User: How does an antibody grip a surface where acidic side chains and threonines sit among small hydrophobic patches? That is the problem at this site on a HemN C-terminal domain-containing protein from unclassified Candidatus Omnitrophota.

Target: MNPELRSRLASAANDAQTREVITFFFRDHPQGASFDGLKEMLFLHDAFEETQMTELVDQGILIFDGKRYKLAPTARQILDRDATILMDEFLRE

Starting antibody Fv: VH: EVKLVESGGGLVKPGGSLKLSCTASGITSSAQYGSWVRQIPEKRLEWVASINSKGSIDYPDSVKGRFTISRDNVRNILYLQMSSLRSEDTALYYCARWNILQYWGQGTLVTVSS VL: DIVMTQAAFSNPVTLGTSASISCRSTKSLLQEYGVYELYWYLQKPGQSPQLLIYQGPHRFSGVPDRFSSSGSGTDFTLRISRVEAEDVGVYYCAQNLEKPLTFGGGTKLEIK

Modelled complex:
């Protein structure tokens, strides 16, 4: 049972950089990317650290295979049902 | 490439203590989900400890109060401090990473015998 | 605790044919979003376990598509098409729906 995953996903998506990363794996690149590849493709701020990616793995939002990150199946199912989680918080209102 | 190597196993008497270590390479130095799983001589696998990136820790009842998982995030080392060891703790102890046990080490043998 | 049950041995198979390994749980593994918290691991002789299948039918990186998992509720099957010599080992199912994480007893794949 993972009753908090939707809440964790919504909380993670409140951060603009994290939201952009999750959106990238959901819509643009479902097969995944390395951290370096992700930074190159999204032009993330220099302060964005790979620890933020491993935290998403720990929360069950991403899966890491030793080379690449991608969206976890459970997170994909949640977003398939309600992609407004990935909208800017004020736009959701 | 992710590589995990356990050490610190050995022969110990009931009531004794051991500290296991697991070194990791091919991963970032960041805090990450780490687990210990043991393999009992009859082929059973039993999860015995986990720690997430925020430091939240879980144990099954069989080892709670006797085992302590910890880590050194700078050196990428995962530890398992075992105390009050019993004969039923005899097993090959694996470290594993991440939350779905994607990668496992080779294991270190702990034998608890009189 | 959720108990995972497997037979200790599969029916022996001829190289190049299909094998099936069954796993049963004492509680439905269906996670709220249509995902099963079912996992399969292979332990080849003399090696540590390796992840094959996660969260239902999903193959981990590098796992050939001849491995597939099916089933629902409490009954699950790992199918291996075109069995190869390198597939020999013990297959464990596991659940991560609830703590403690639990494994089946393992099923040894035998080749005739």
């Amino acid at each position: 049972m993972n009753p908090e995953l939707r809440s964790r996903l919504a909380s993670a998506a409140n951060d603009a950089q994290t939201r952009e990363v999750i959106t990238f794996f959901f819509r643009d690149h479902p097969q995944g990317a390395s951290f370096d590849g992700l930074k190159e493709m999204l032009f993330l701020h220099d302060a964005f650290e790979e620890t933020q990616m491993t935290e998403l793995v720990d929360q069950g939002i991403l899966i890491f295979d030793g080379k690449r990150y991608k969206l976890a199946p459970t997170a994909r199912q949640i977003l398939d049902r309600d992609a407004t989680i990935l909208m800017d918080e004020f736009l959701r209102e | 490439e992710v590589k995990l190597v356990e050490s610190g196993g050995g022969l110990v008497k009931p009531g004794g203590s051991l500290k296991l270590s697991c070194t990791a390479s091919g991963i970032t130095s960041s805090a990450q989900y780490g687990s210990w799983v043991r393999q009992i001589p009859e082929k059973r696998l039993e999860w015995v400890a986990s720690i997430n990136s925020k430091g939240s820790i879980d144990y099954p009842d069989s080892v709670k109060g006797r085992f302590t998982i910890s880590r050194d995030n700078v050196r990428n080392i995962l530890y398992l401090q075992m105390s009050s060891l019993r004969s039923e703790d005899t097993a090959l102890y694996y470290c594993a990473r991440w939350n779905i046990l994607q990668y496992w080490g080779q294991g270190t043998l702990v034998t608890v015998s009189s | 605790d959720i108990v995972m049950t497997q037979a200790a041995f599969s029916n022996p198979v001829t190289l190049g044919t299909s094998a099936s390994i069954s796993c049963r749980s004492t509680k439905s593994l269906l996670q709220e979003y249509g995902v099963y918290e079912l996992y399969w691991y292979l332990q080849k002789p003399g090696q540590s376990p390796q992840l094959l299948i996660y969260q239902g039918p999903h193959r981990f990186s590098g796992v050939p598509d001849r491995f597939s998992s099916s089933g629902s509720g409490t009954d699950f099957t790992l199918r291996i098409s075109r069995v190869e010599a390198e597939d020999v080992g013990v297959y464990y199912c596991a659940q991560n729906l609830e703590k403690p994480l639990t494994f089946g007893g393992g099923t040894k794949l035998e080749i005739k």

Expert: It has to cover the nonpolar patches while leaving polar groups with partners or water. All structures and binding effects here come from computation rather than measurement. Numbering is sequential along each chain; antibody residues are marked heavy or light, and the rest are the target's. Each trial starts from the best design so far, the parent.

User: The first trial changes heavy tyrosine 33 to leucine, heavy tyrosine 103 to phenylalanine and light tyrosine 36 to serine. What happens?

Expert: Heavy Tyr33 rests on Asp58, heavy Tyr103 covers Asp65 and Gly66 and hydrogen-bonds to the Asp65 backbone, and light Tyr36 has no steady contact. The modelled interaction gets stronger, making this the parent. Both heavy replacements keep their packing, though that hydrogen bond and heavy Lys54's salt bridge to Glu55 disappear. The contacts do not explain the gain.

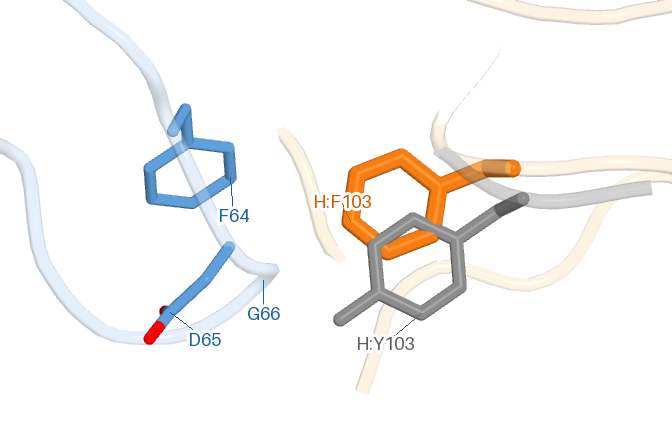
Heavy tyrosine 103 to phenylalanine beside Asp65 and Gly66, with the old side chain gray, the new orange and the target blue. Dashes in these pictures mark polar contacts in a single prediction; only those that persist from model to model count as bonds in the text.

User: What about heavy serine 53 to arginine, light valine 35 to proline and light glutamine 55 to aspartate?

Expert: The serine bonds to Asp58, the valine meets Thr74 and Gln77, and the glutamine contacts Pro73 and Thr74. This is expected to reduce affinity greatly. No reliable pose emerges; crowding, loop strain or buried charge could be responsible.

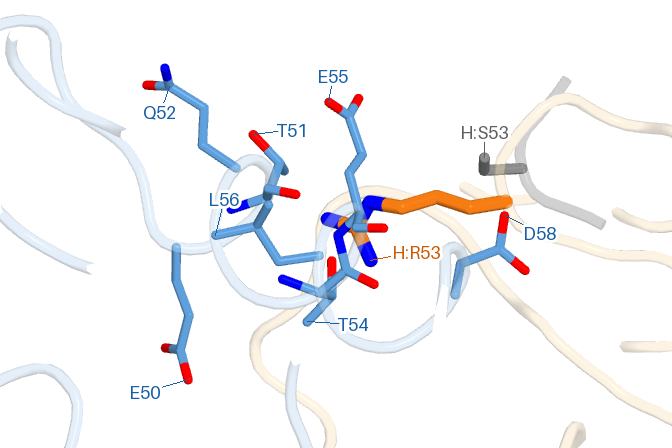
Heavy serine 53 to arginine, overlaid on the parent's pose near Glu55 and Asp58.

User: And heavy asparagine 99 to aspartate, heavy isoleucine 100 to leucine and light glutamine 31 to asparagine?

Expert: Heavy Asn99 grazes Val57, Gly60 and Ile63, heavy Ile100 lies against Ile63, and light Gln31 brushes Met1 and Asn2. The set is expected to enhance affinity and is carried forward. Light Asn31 hydrogen-bonds to Thr74, heavy Leu100 keeps Ile63, and Asp58 gains bonds from heavy Gln32 and heavy Trp98 while losing one from heavy Ser53. Better polar pairing may explain the gain.

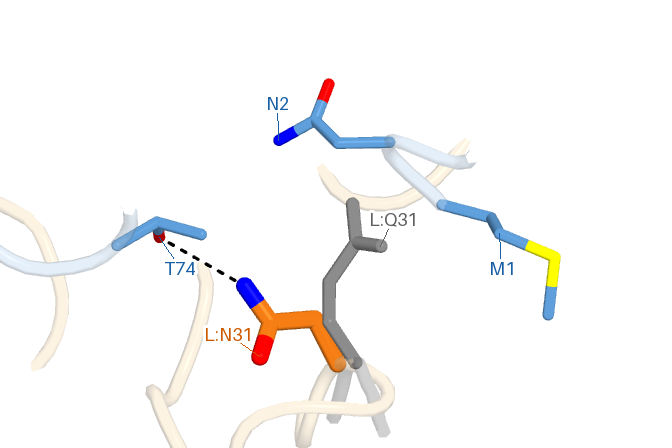
Light glutamine 31 to asparagine near Met1, Asn2 and Thr74.

User: Heavy leucine 33 to glutamate, light tyrosine 33 to leucine and light tyrosine 54 to tryptophan?

Expert: Heavy Leu33 contacts Asp58; light Tyr33 spans Thr74, Ile78 and Arg81; light Tyr54 covers Ile63 and Pro73. The modelled interaction gets far weaker, with no dependable pose. Repulsion between glutamate and Asp58 is plausible, as is disrupted aromatic packing.

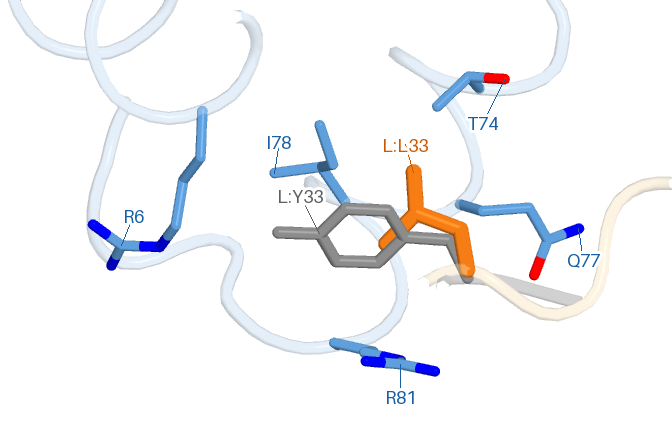
Light tyrosine 33 to leucine, overlaid on the parent's pose near Ile78 and Arg81.

User: How about heavy leucine 33 to tyrosine, light glutamate 32 to aspartate and light phenylalanine 60 to methionine?

Expert: The first two make backbone hydrogen bonds to Asp58 and Arg81 respectively, and the phenylalanine leans on Asp65. A large reduction in affinity is expected. The antibody finds no convincing placement, leaving the cause unclear.

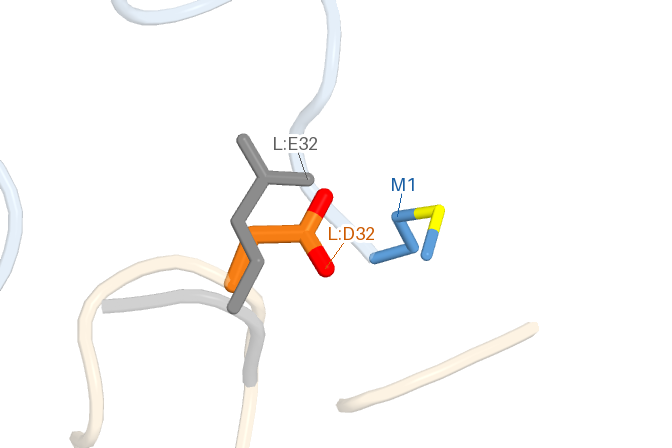
Light glutamate 32 to aspartate, overlaid on the parent's pose near Met1.

User: Suppose heavy leucine 33 to tyrosine comes with heavy glutamine 32 to tyrosine instead?

Expert: Both original residues bond to Asp58 through their backbones. The modelled interaction gets weaker. Heavy Tyr33 keeps its bond but loses the packing, and heavy Tyr32 only skims Asp58. Two adjacent rings may fit this loop poorly.

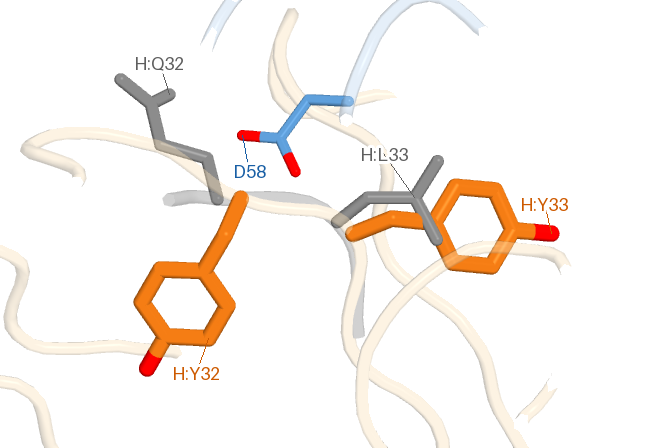
Heavy leucine 33 to tyrosine and heavy glutamine 32 to tyrosine beside Asp58.

User: What of light tyrosine 54 to phenylalanine, light glutamine 55 to aspartate and light serine 61 to tyrosine?

Expert: The first two sit against Pro73, the tyrosine also against Ile63, while the serine hydrogen-bonds to Asp65. These mutations are expected to reduce affinity sharply, and no pose is trustworthy. A carboxylate beside nonpolar Pro73, or losing the small hydrogen-bond donor, may be costly.

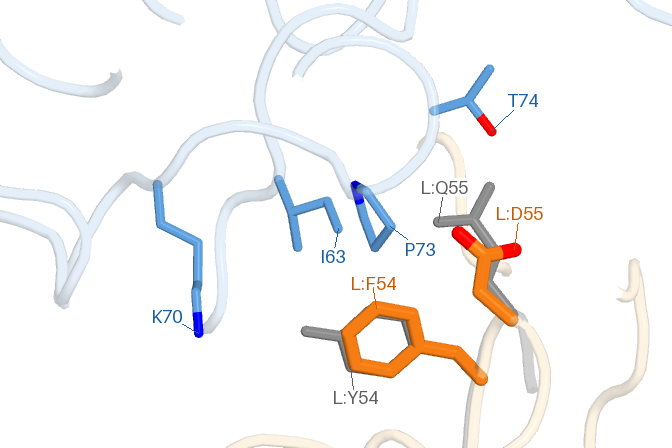
Light glutamine 55 to aspartate and light tyrosine 54 to phenylalanine, overlaid on the parent's pose near Ile63 and Pro73.

User: Heavy serine 30 to isoleucine, heavy phenylalanine 103 to glycine and light serine 61 to glutamate?

Expert: The serines bond to Thr54 and Asp65 respectively, and the ring covers Asp65 and Gly66. The modelled interaction becomes much weaker, without a settled pose. Glycine offers no side chain for packing, and glutamate probably repels Asp65.

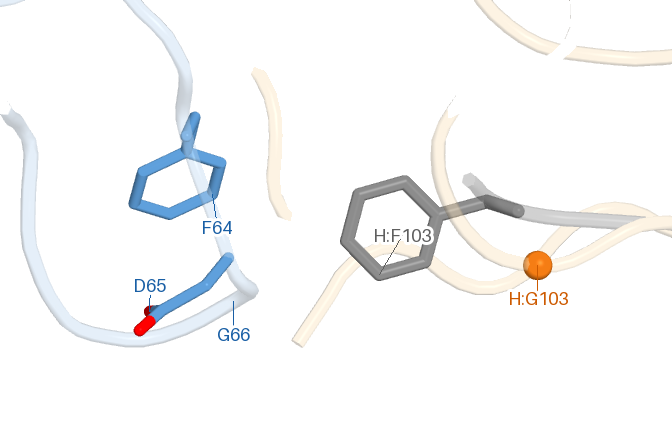
Heavy phenylalanine 103 to glycine, overlaid on the parent's pose near Phe64, Asp65 and Gly66.

User: And heavy alanine 31 to asparagine, heavy serine 53 to tyrosine and light tyrosine 33 to asparagine?

Expert: The alanine grazes Thr54 and Asp58, the serine meets Asp58, and the tyrosine lies across Thr74, Ile78 and Arg81. Expected affinity is greatly reduced. No credible pose forms, perhaps because one patch is crowded while another loses its cover.

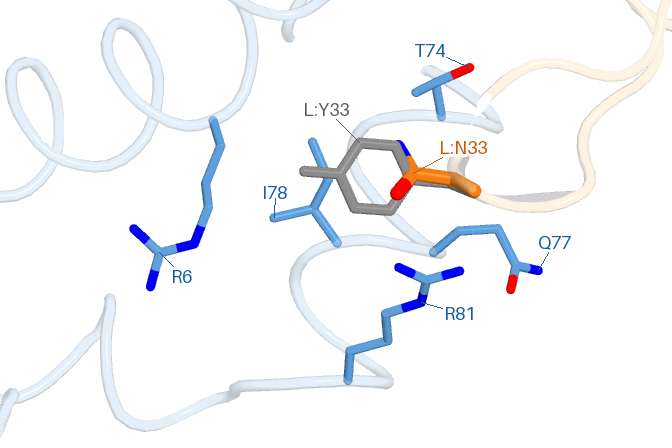
Light tyrosine 33 to asparagine, overlaid on the parent's pose near Thr74, Ile78 and Arg81.

User: What follows from heavy leucine 33 to phenylalanine with heavy phenylalanine 103 to leucine?

Expert: Heavy Leu33 touches Asp58, and heavy Phe103 touches Asp65 and Gly66. The modelled interaction gets far weaker and the pose uncertain. Both positions stay hydrophobic, so shape probably matters.

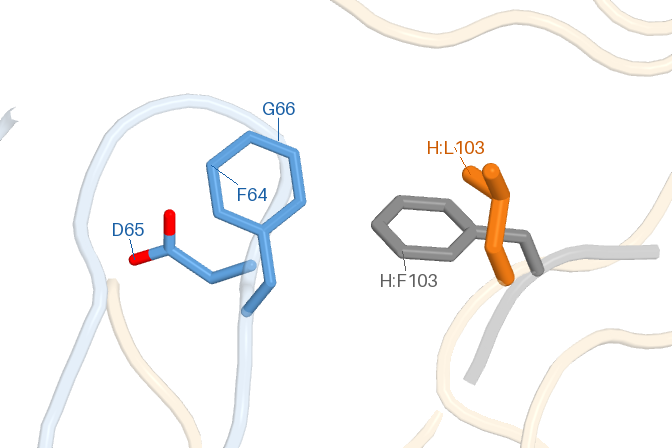
Heavy phenylalanine 103 to leucine near Phe64, Asp65 and Gly66.

User: Heavy aspartate 99 to asparagine and light arginine 59 to glutamine?

Expert: The aspartate just reaches Gly60, and the arginine has no lasting contact. This pair is expected to enhance affinity and becomes the parent. Neither position gains contacts, but heavy Ile27 now nestles against Glu50, Thr54 and Phe64 as heavy Thr28 leaves Glu50. The benefit seems indirect, perhaps a loop shift.

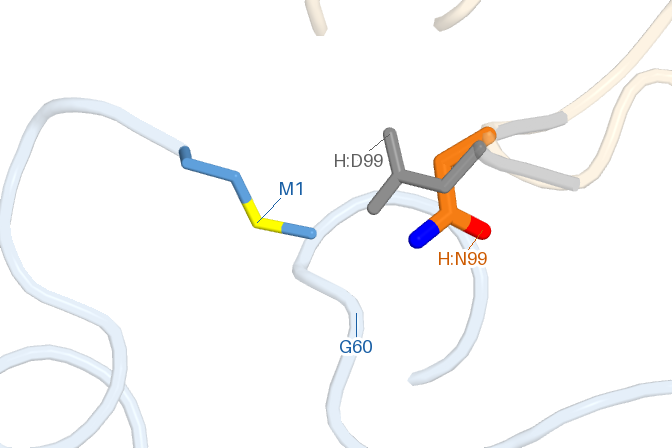
Heavy aspartate 99 to asparagine near Met1 and Gly60.

User: How do light phenylalanine 60 to histidine and light serine 61 to tyrosine fare?

Expert: Both originals contact Asp65, the serine with a hydrogen bond. The modelled interaction gets much weaker. Histidine bonds to the Asp65 backbone and tyrosine to Lys67, but the serine's bond goes, as do heavy-chain bonds to Thr54 and Asp58. Those losses may outweigh the new pairings.

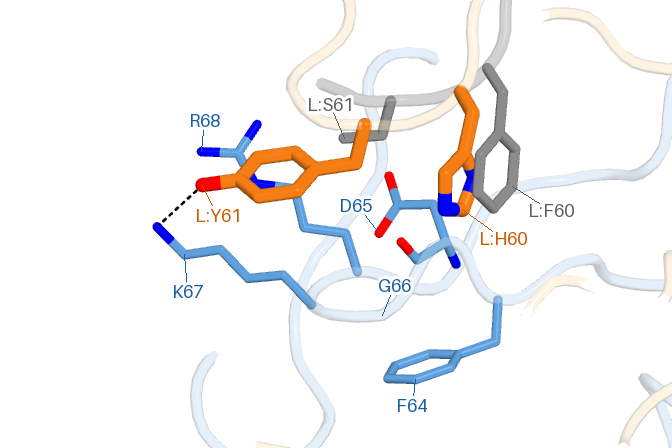
Light serine 61 to tyrosine and light phenylalanine 60 to histidine near Asp65 and Lys67.

User: Heavy isoleucine 27 to leucine, light tyrosine 54 to tryptophan and light glutamine 55 to histidine?

Expert: The isoleucine touches Glu50, Thr54 and Phe64, the tyrosine Ile63 and Pro73, and the glutamine Pro73. This trial is expected to reduce affinity severely. No clear pose results; the bulkier residues may not fit around Pro73.

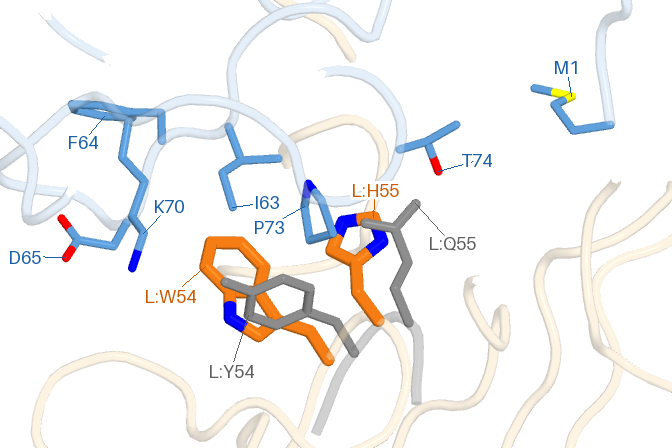
Light tyrosine 54 to tryptophan and light glutamine 55 to histidine near Ile63 and Pro73.

User: What about heavy leucine 33 to proline and light tyrosine 54 to lysine?

Expert: The leucine's backbone bonds to Asp58, and the tyrosine covers Ile63 and Pro73. The modelled interaction is far weaker, with no reliable placement. Proline lacks a backbone NH and lysine brings charge to a nonpolar patch, so either could be responsible.

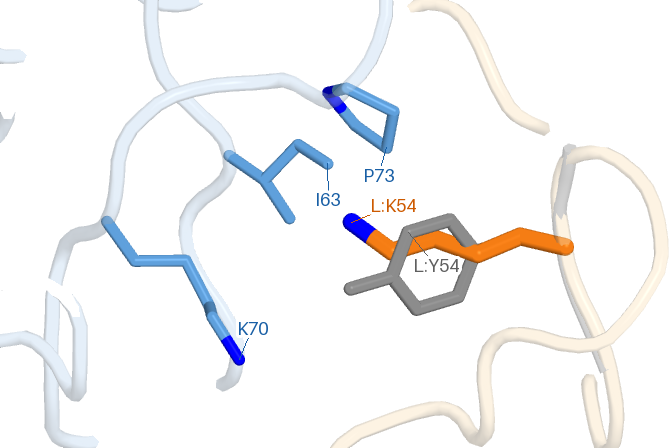
Light tyrosine 54 to lysine, overlaid on the parent's pose near Ile63, Lys70 and Pro73.

User: And heavy serine 30 to glutamate with heavy asparagine 99 to isoleucine?

Expert: The serine hydrogen-bonds to Thr54, and the asparagine brushes Gly60. A steep reduction in affinity is expected. Glutamate only grazes Thr51, isoleucine skims Val57 and Gly60, and heavy Ile27 loses its packing, suggesting that the first heavy loop is displaced.

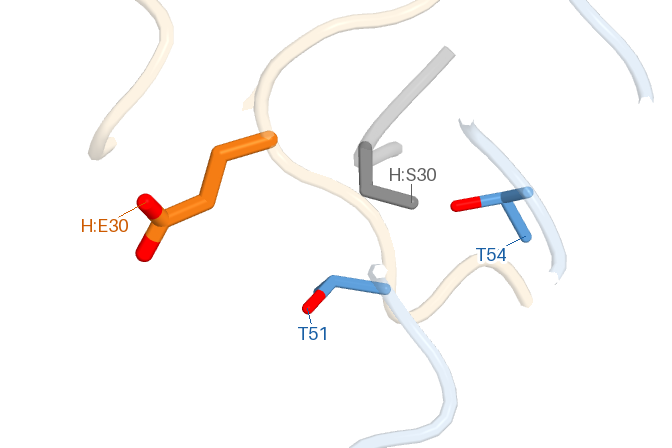
Heavy serine 30 to glutamate near Thr51 and Thr54.

User: Heavy leucine 33 to isoleucine, light tyrosine 33 to isoleucine and light phenylalanine 60 to threonine?

Expert: The leucine bonds to Asp58, the tyrosine spans Thr74, Ile78 and Arg81, and the phenylalanine meets Asp65. The modelled interaction gets much weaker. Those contacts survive and others appear, but heavy Gln102 loses its bond to Phe64, and light Glu32 its bond to Arg81. The contacts do not readily explain so large a drop.

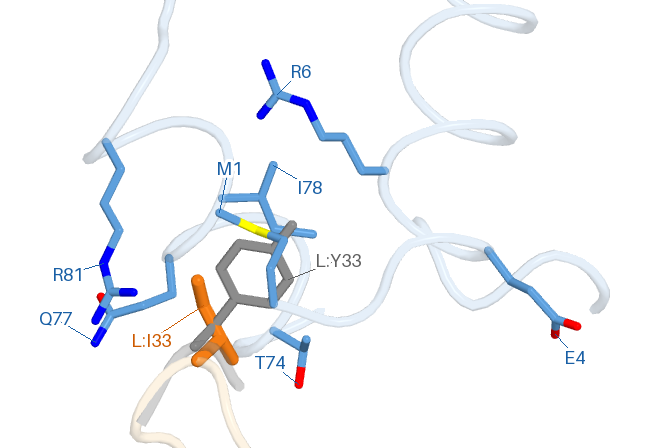
Light tyrosine 33 to isoleucine near Thr74, Gln77, Ile78 and Arg81.

User: What happens with light tyrosine 33 to glutamate and light glutamate 37 to arginine?

Expert: The tyrosine covers Thr74, Ile78 and Arg81, while light Glu37 scarcely reaches Thr74. The pair is expected to reduce affinity greatly. No dependable pose emerges, possibly because a carboxylate cannot replace a ring against Ile78.

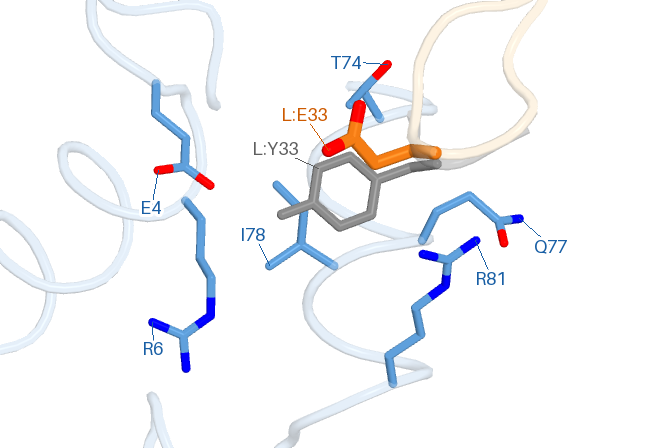
Light tyrosine 33 to glutamate, overlaid on the parent's pose near Ile78 and Arg81.

User: Which design comes out best?

Expert: The parent from the eleventh trial, whose modelled interaction is far stronger than the starting design's. It carries heavy Leu33, Leu100 and Phe103, and light Asn31, Ser36 and Gln59.

Final sequence: VH: EVKLVESGGGLVKPGGSLKLSCTASGITSSAQLGSWVRQIPEKRLEWVASINSKGSIDYPDSVKGRFTISRDNVRNILYLQMSSLRSEDTALYYCARWNLLQFWGQGTLVTVSS VL: DIVMTQAAFSNPVTLGTSASISCRSTKSLLNEYGVSELYWYLQKPGQSPQLLIYQGPHQFSGVPDRFSSSGSGTDFTLRISRVEAEDVGVYYCAQNLEKPLTFGGGTKLEIK

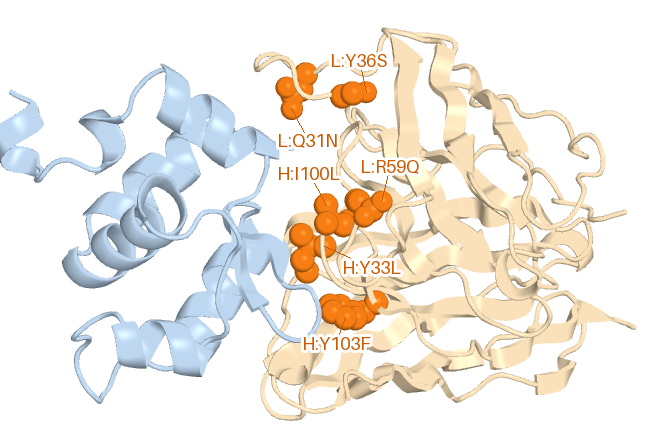
The final complex, with the target pale blue, the antibody pale orange and side chains that differ from the start as orange spheres.

User: So what does this target want from a binder?

Expert: The predictions favor well-fitted hydrophobic side chains: heavy Ile27 and heavy Trp98 against Thr54 and Phe64, heavy Leu100 on Ile63, and rings at heavy Phe103 over Phe64 to Gly66, light Phe60 on Asp65, light Tyr33 on Ile78 and light Tyr54 on Pro73. They also favor neutral hydrogen-bond partners: heavy Ser30 for Thr54, light Asn31 for Thr74, light Ser61 for Asp65, and heavy Trp98 with the heavy Gln32 and heavy Leu33 backbones for Asp58.

They disfavor acids beside Asp58 or Asp65, charge or extra bulk around Pro73, large replacements for the interface serines, and removal of those rings. Because mutations come in groups, each single-position preference remains an inference.